# Nanobody edits against the copper chaperone PCu(A)C

This site on PCu(A)C from *Deinococcus peraridilitoris* poses a problem of mixed chemistry. Its strands present hydrophobic side chains beside histidine and glutamine, with arginine-bearing loops nearby, so a binder has to cover nonpolar surface without leaving polar groups unpaired. The structures and effects on binding described here were all computed, not measured.

Target sequence: MAAALAAVSPQASAQVRTPTMSPLQLQPTANGVMLVTTMTPRGAADTLQRAFVARHATNMLLCDPRCKPVNELPLGNPTAFGPSTSHRVIVGGKFQPGQKLHFIMQFASGVSVVEAVVTPNAP

Starting nanobody: QVQLVESGGGLVQAGGSLRLSCAASGFTYSFYVMHWYRQAPGKEREWVAAIIEPYGFTHYADSVKGRFTISRDNAKNTVYLQMNSLKPEDTAVYYCNVRRYRGGSTSDDYWGQGTQVTVSS

Folding the sequences together gives this model.
Amino acid sequence: MAAALAAVSPQASAQVRTPTMSPLQLQPTANGVMLVTTMTPRGAADTLQRAFVARHATNMLLCDPRCKPVNELPLGNPTAFGPSTSHRVIVGGKFQPGQKLHFIMQFASGVSVVEAVVTPNAP
Amino acid sequence: QVQLVESGGGLVQAGGSLRLSCAASGFTYSFYVMHWYRQAPGKEREWVAAIIEPYGFTHYADSVKGRFTISRDNAKNTVYLQMNSLKPEDTAVYYCNVRRYRGGSTSDDYWGQGTQVTVSS
């Protein structure tokens, strides 16, 4: 198999190009929730340009090791999100257990929407 | 049975405008994203714009932001792409796509046949 050309051209260029995600989990913060997931770009590297839930403020942070607000998050393959990672997304507000949220993810590659439910009990 | 039919492509001089239409049928989804993609000769297909239903939120690729506008006519189940200030670099086949989200990260994709846009210098 020709390694360089065959690995990218046939599958990556044809269809959906937004990253895949592991099941999204929500971890409480002082004033909201933090997204816990792993994002895997589908071919070329990607960038998370905005992540939000309608009517809630969202902050994206890049941490190394200090956290700074950023306007976008570069995505490697794969990229972990959560409290012990360099990539953090915090959604502000009060959330009820059982509340269904549509997380709208805007990537350089396109748009993805993920449904998540606020769990009744945090571990 | 999902069918997407694009129209409105053509030849236009640089600086001009075109409006593309995507007539959709065969689905009654309450939660979905309509996209425009484009593919120039010798290049990979690239995302252009999205409208997220039922919310009406829009998102654009950086290369078209400020020049292109995606919109939807709910009564006609038709999505539009208004393309202003066209450049030769916008020359491509433009494709309509509907992406249905079924929970988690699971989605279904449906594509139209494409419409050619050619921008002369």
């Amino acid at each position: 198999m020709a390694a360089a050309l065959a690995a990218v051209s046939p599958q990556a260029s044809a269809q959906v190009r937004t990253p895949t995600m592991s099941p999204l989990q929500l971890q409480p913060t002082a004033n909201g929730v933090m997204l816990v997931t792993t994002m895997t770009p589908r071919g070329a590297a990607d960038t998370l340009q905005r992540a939000f839930v309608a009517r809630h403020a969202t902050n994206m942070l890049l941490c190394d090791p200090r956290c700074k607000p950023v306007n976008e998050l570069p995505l490697g393959n794969p990229t972990a999100f959560g409290p012990s990672t360099s990539h953090r997304v915090i959604v502000g507000g009060k959330f009820q257990p059982g509340q269904k949220l549509h997380f709208i993810m805007q990537f350089a590659s396109g748009v993805s929407v993920v449904e998540a439910v606020v769990t009744p009990n945090a571990p | 049975q999902v069918q997407l039919v694009e129209s409105g492509g053509g030849l236009v001089q640089a600086g001009g405008s075109l409006r593309l239409s995507c007539a959709a049928s065969g689905f009654t989804y309450s939660f979905y994203v309509m996209h425009w993609y484009r593919q120039a000769p010798g290049k990979e297909r690239e995302w252009v714009a999205a409208i997220i239903e039922p919310y009406g939120f829009t998102h654009y690729a950086d290369s078209v932001k400020g020049r292109f506008t995606i919109s939807r006519d709910n009564a006609k189940n038709t999505v539009y792409l208004q393309m202003n200030s066209l450049k030769p670099e916008d020359t491509a086949v433009y494709y309509c796509n509907v992406r249905r989200y079924r929970g988690g990260s699971t989605s279904d994709d449906y594509w139209g046949q494409g419409t050619q846009v050619t921008v002369s210098s």

Numbering is sequential along each chain and follows no antibody scheme. Every edit was made in the binder, and each variant was built on and compared with the running best.

At the start, the binder's CDR2 residues A50, I52 and F57 covered a patch formed by target F52, A54, I104 and V111. Binder Y55 and H59 hydrogen-bonded to target H102 and Q106, respectively. CDR1 and CDR3 reached target V113, and framework E44 formed a salt bridge with target R17.

## Y55L/S105Y

Y55L/S105Y was predicted to impair binding and was dropped. In CDR2, Y55 had leaned on target H102 and hydrogen-bonded to it, whereas leucine, which has no hydroxyl, met target A54 instead. In CDR3, S105 had grazed target M21, and the tyrosine rested against target P23. That contact may have been poor compensation for the lost bond.

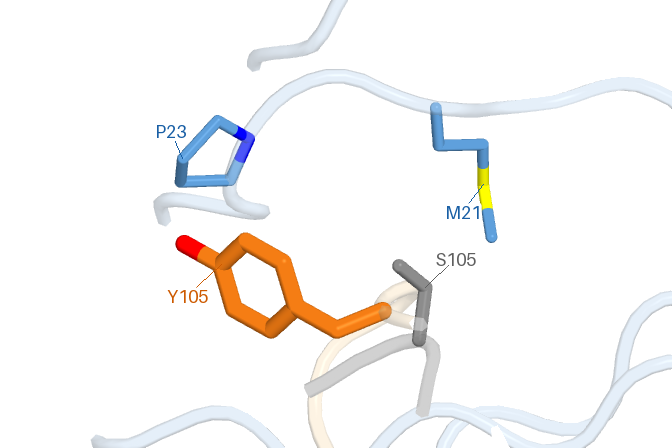
S105Y near target M21 and P23, with the old side chain gray, the new one orange and target residues blue, as in all close-ups. Each close-up shows one of several predicted models, with close polar atoms joined by dashes; a bond that most other predictions lack is treated as absent in the text.

## H59V/G104T

Predicted binding improved with H59V/G104T, which became the running best. Valine gave up the histidine's contacts with target Q106 and V111 and met target F52. In CDR3, G104 had brushed target V114 and E115, while threonine found no lasting partner. The binder resettled, bringing its H35 against target G110 and V111 and letting its Y37 hydrogen-bond to the backbone of target S109. The gain may have come from this new seating.

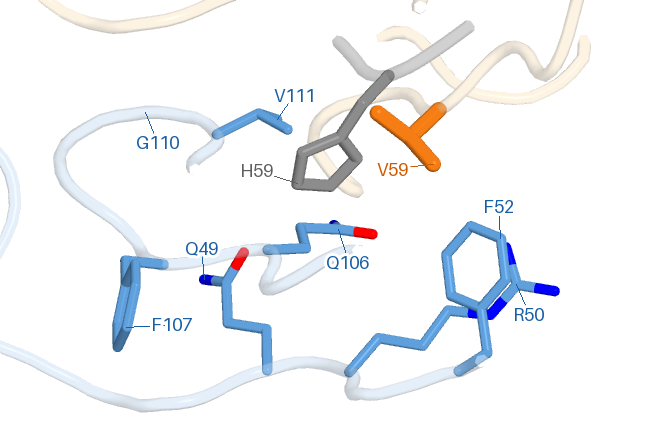
H59V among target F52, Q106 and V111.

## I52L/Y55A

I52L/Y55A was predicted to impair binding severely and was discarded. Binder I52 had lain against target I104, V111 and V113, and Y55 had bonded to target H102. The variant could not be placed reliably. Leucine branches farther from the backbone than isoleucine, and alanine lacks both ring and hydroxyl, so either edit could have disrupted CDR2's fit.

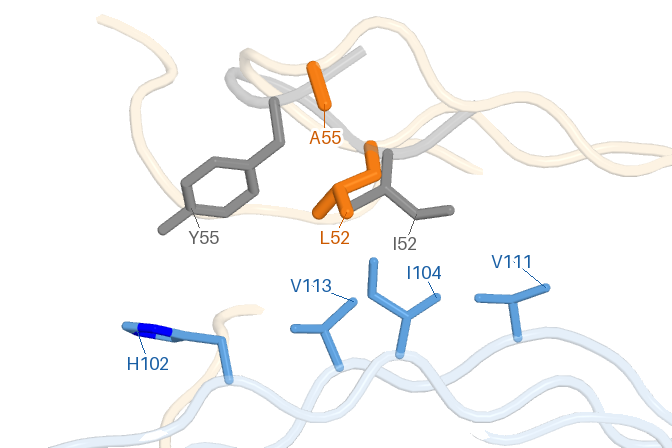
I52L/Y55A with target H102, I104, V111 and V113.

## H35L/Y55S

A large predicted loss of binding ruled out H35L/Y55S. H35, in CDR1, had hydrogen-bonded to the backbone of target V111, which a leucine side chain cannot do. Serine kept a hydroxyl at binder position 55 but was probably too short to reach target H102. No dependable complex emerged to test either explanation.

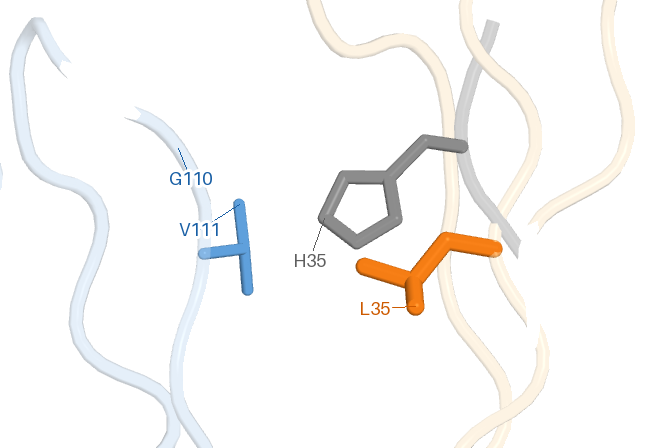
H35L beside target G110 and V111.

## Y101A/R102T

Y101A/R102T left predicted binding about the same, so the running best stood. Alanine still touched target V113, as the CDR3 tyrosine had. Binder R102 had lacked a regular partner, but in the adjusted pose T102 made backbone hydrogen bonds with target V113 and E115. Either the tyrosine ring contributed little here or the backbone pairing offset its loss.

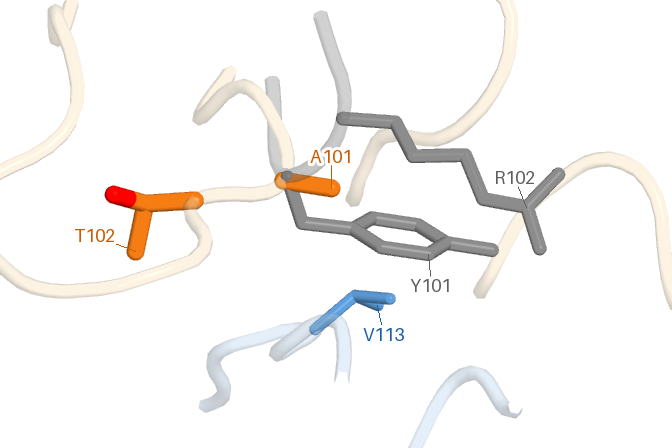
Y101A/R102T near target V113, with the old binder laid onto the new pose.

## I52L/Y101F

I52L/Y101F was predicted to impair binding greatly and was not kept. Leucine retained target I104 and V113 but lost V111, while phenylalanine kept target V113 and added V114. The binder moved, and its H35 left target G110, although other contacts formed. A second setback involving I52L suggested that shape mattered there as well as hydrophobicity, though the edit was again paired.

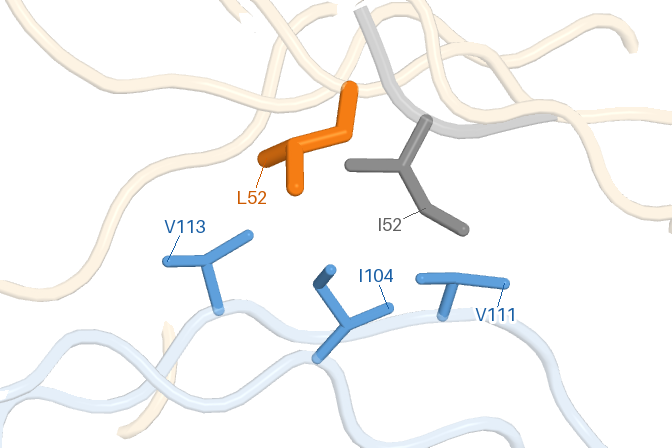
I52L against target I104, V111 and V113.

## A50M/R99T

Predicted binding fell sharply with A50M/R99T, and the pair was dropped. Binder A50 had sat directly against target V111, whereas R99, in CDR3, had only skimmed target V16, T18 and V111. The variant had no trustworthy placement. Crowding by the much longer methionine was a plausible cause.

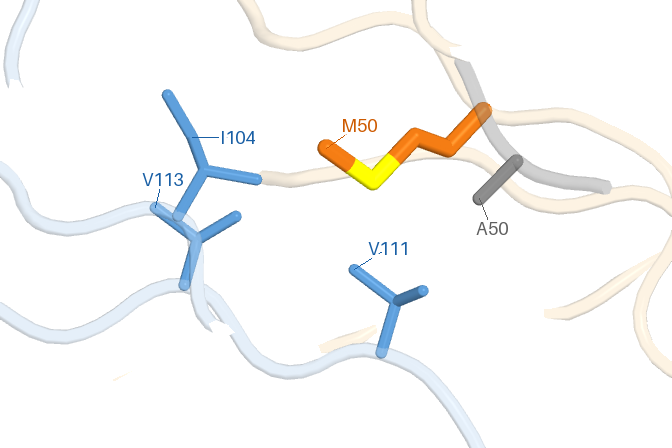
A50M with target I104, V111 and V113.

## V59H/R99Q

V59H/R99Q was predicted to improve binding and became the running best. The restored histidine kept valine's contact with target F52, regained V111 and hydrogen-bonded to Q106 again. Glutamine only brushed target R17, but in the new pose binder D109 formed a salt bridge with that arginine. Removing a positive charge near target R17 may have helped, as may the recovered hydrogen bond.

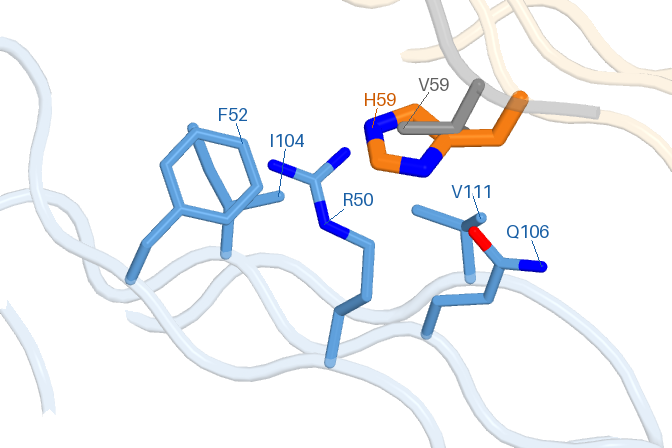
V59H among target F52, Q106 and V111.

## I52L/T106L

I52L/T106L brought a steep drop in predicted binding and was set aside, with no credible complex to inspect. Binder T106, in CDR3, had made no persistent contact, while I52 had touched target I104, V111 and V113. Suspicion therefore fell mainly on I52L, although an effect on CDR3's conformation remained possible.

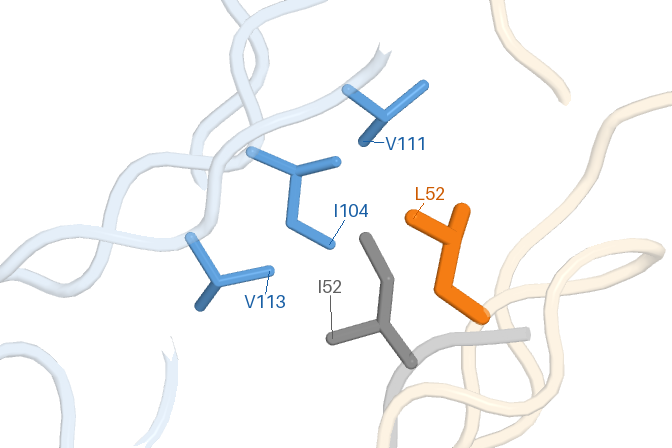
I52L with target I104, V111 and V113.

## Y101F/D109Y

Y101F/D109Y was predicted to impair binding and was not retained. Phenylalanine stayed on target H102 but exchanged V113 for V114. Replacing D109 in CDR3 removed its salt bridge to target R17, and the tyrosine lay against target S13 and V16. Binder E44 picked up the arginine as the complex rearranged, but Y55 lost its bond to target H102, which may have added to the cost.

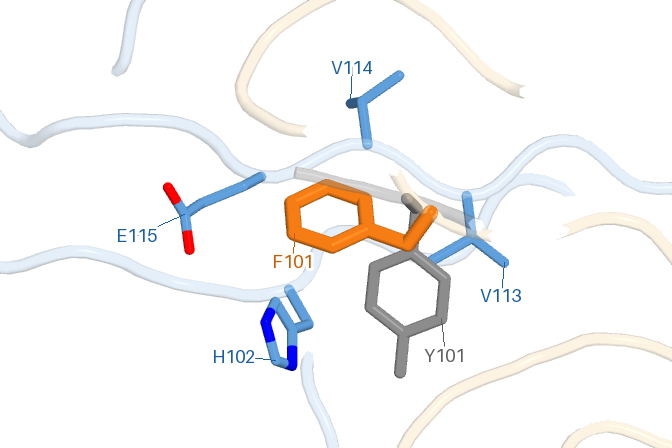
Y101F near target H102, V113 and V114.

## I52E/G103Q

Modelled binding was greatly impaired by I52E/G103Q, so neither edit went forward. Binder G103, in CDR3, had only glanced off target E115. Glutamate at position 52 would have put a charge against target I104, V111 and V113, where shedding water is costly. This remained an inference, since the variant's position was unresolved.

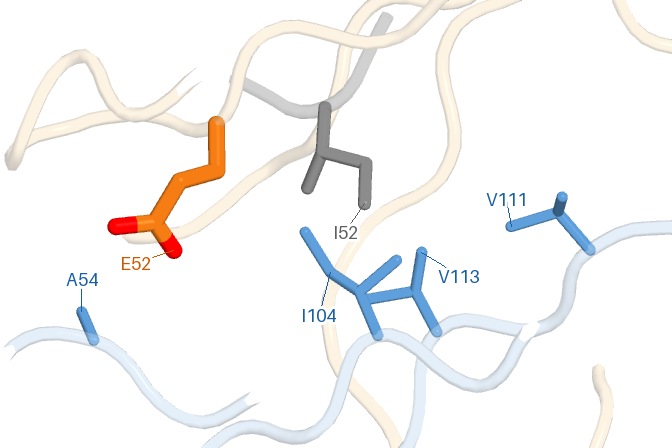
I52E facing target I104, V111 and V113.

## H59W/T106I

H59W/T106I was predicted to impair binding heavily and was discarded. Tryptophan preserved the histidine's contacts, including the bond to target Q106, and added target I104. Binder residue 106 still had no firm partner. However, Y55 lost its bond to target H102, and F57 left target A54. The larger ring may have displaced the rest of CDR2 while gaining contact for itself.

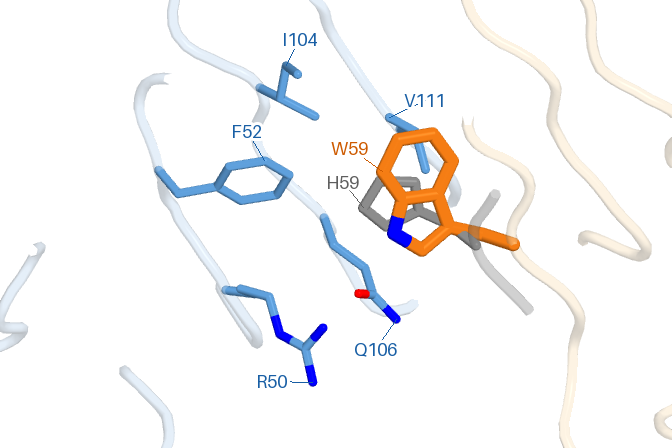
H59W among target F52, I104, Q106 and V111.

## F31L/Y55D

With F31L/Y55D, predicted binding deteriorated badly, and the running best was unchanged. F31, in CDR1, and Y55 had both rested against target H102, so the pair removed the aromatic rings flanking it. Aspartate can bond to histidine but may have lacked the reach. Without a reliable model, the two effects could not be separated.

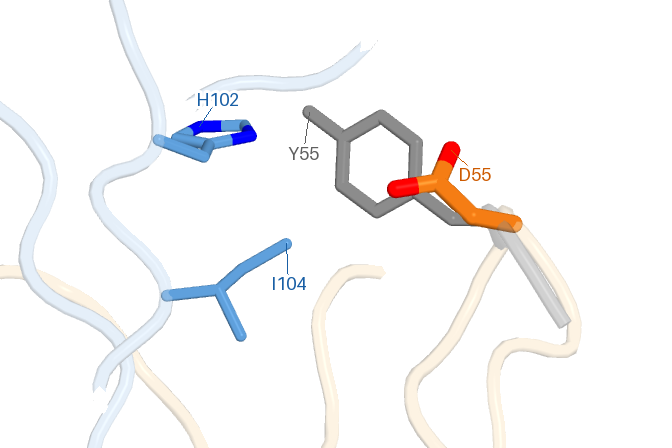
Y55D near target H102 and I104, with the variant laid onto the earlier design's pose.

## Y55Q/T106H

Y55Q/T106H was also predicted to impair binding severely and was dropped, its placement uncertain. Binder T106 had no stable contact to lose. Glutamine could offer target H102 a hydrogen bond but no aromatic face. Together with the earlier replacements, this suggested that Y55 supplied ring, reach and hydroxyl in combination.

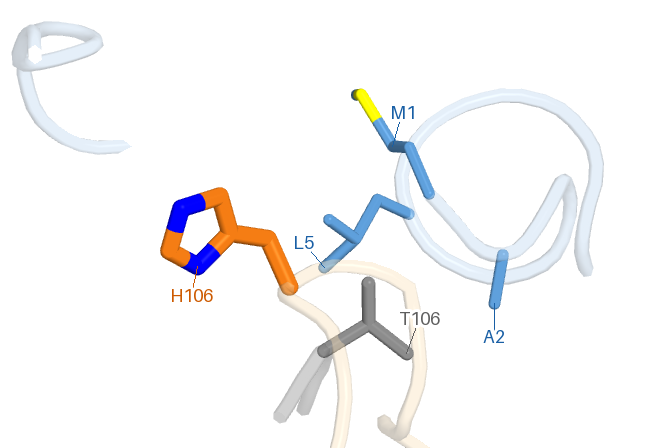
T106H near target M1, A2 and L5, with the variant laid onto the earlier design's pose.

## I52V/R102Y

I52V/R102Y was predicted to improve binding and became the running best. Valine kept only target V113 from isoleucine's contacts. Binder R102 had brushed target E115, and tyrosine made no consistent contact. The binder's position changed, but the contacts did not explain the gain. Unlike leucine, valine shares isoleucine's β-branching, which may have preserved the fit of CDR2.

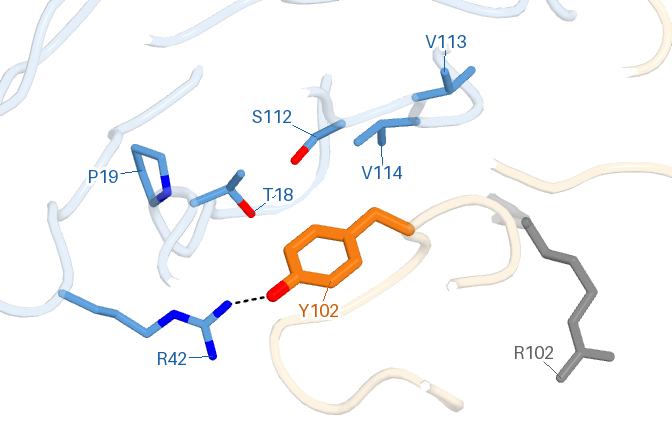
R102Y near target T18, R42 and V114, with the old binder laid onto the new pose.

## H59D/Y101M

A large predicted impairment followed H59D/Y101M, which was not kept. Binder H59 had hydrogen-bonded to target R50 and Q106 while touching F52 and V111, and Y101 had lain against target H102 and V113. No convincing complex formed in the model. Despite the nearby arginine, aspartate may have been a poor match for the nonpolar surroundings of position 59.

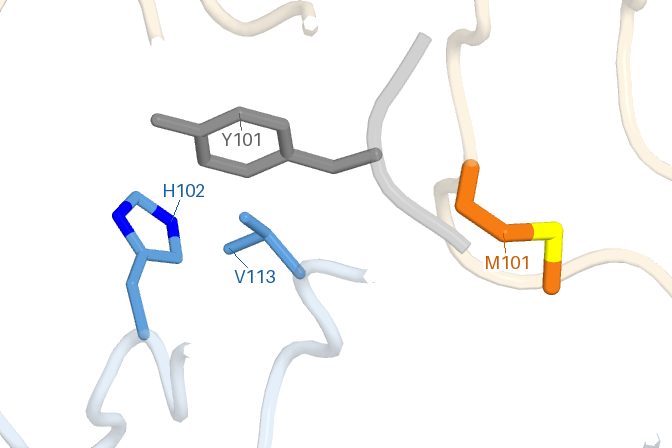
Y101M near target H102 and V113, with the variant laid onto the earlier design's pose.

## F31L/T104G

Predicted binding improved with F31L/T104G, the new running best. Leucine kept phenylalanine's contact with target H102 and added V113. The restored glycine lightly touched target M21, S22 and P23, where threonine had found no partner. As the binder resettled, its Q99 hydrogen-bonded to target T18 and S112, while its Y101 left target H102 and V113. Glycine's flexibility may have allowed this. The result also pointed to Y55D as the likelier problem in F31L/Y55D.

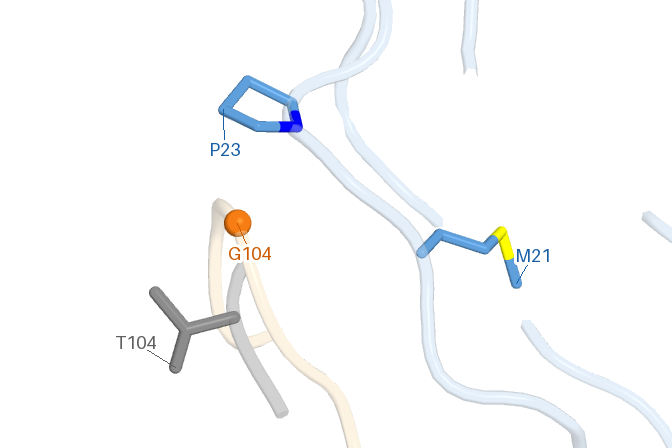
T104G beside target M21 and P23.

## A50M/Y101F

A50M/Y101F was predicted to impair binding drastically and was discarded. Binder A50 had touched target V111, and Y101 had touched target V114. As with the earlier methionine, no secure placement was found, consistent with crowding at position 50. Y101F had also appeared only in variants that fared worse, however, so it could not be cleared.

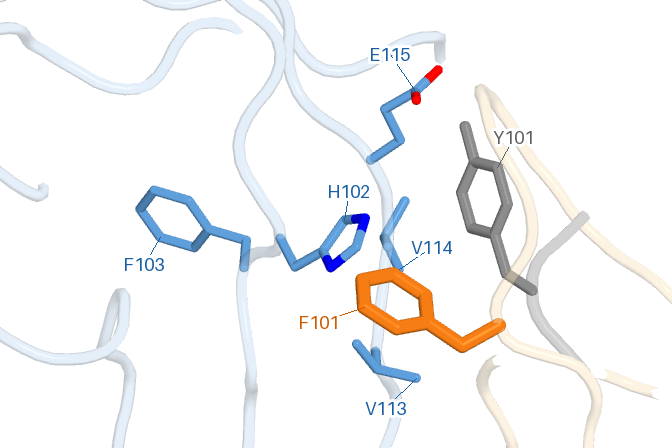
Y101F near target V113 and V114, with the variant laid onto the earlier design's pose.

## The resulting design

The best design overall carried F31L/I52V/R99Q/R102Y, with binder positions 59 and 104 back at their starting residues. It was predicted to bind far better than the start, and its interface was modelled with confidence.

Final nanobody: QVQLVESGGGLVQAGGSLRLSCAASGFTYSLYVMHWYRQAPGKEREWVAAIVEPYGFTHYADSVKGRFTISRDNAKNTVYLQMNSLKPEDTAVYYCNVQRYYGGSTSDDYWGQGTQVTVSS

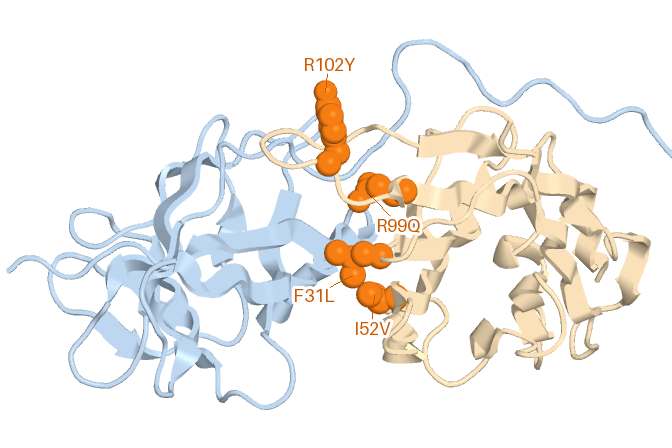
The final complex, with the target pale blue, the binder pale orange and the side chains that differ from the start as orange spheres.

## What this target wants from a binder

The predictions favored closely fitted nonpolar side chains over target F52, I104, V111 and V113. On the binder, that meant alanine at 50, β-branched valine or isoleucine at 52, and leucine as an option at 31. V33, W47 and F57 completed the cover, though they were never varied.

Around that patch, the predictions favored rings able to form hydrogen bonds: binder Y55 for target H102, H59 for target Q106, and H35 and Y37 for the backbone of target V111 and S109. Valine was also workable at 59. In CDR3, neutral Q99 paired with target T18 and S112, and D109 appeared worth keeping for its earlier pairing with target R17. Binder positions 102 and 104 accepted different residues.

The predictions argued against replacing binder Y55 or H35, and against methionine at 50, leucine or glutamate at 52, and tryptophan or aspartate at 59. Y101F and larger residues at binder position 106 also appeared only in poorer variants. Because every edit came with a partner, these preferences remain inferences, firmest where they recurred, at binder positions 52 and 55.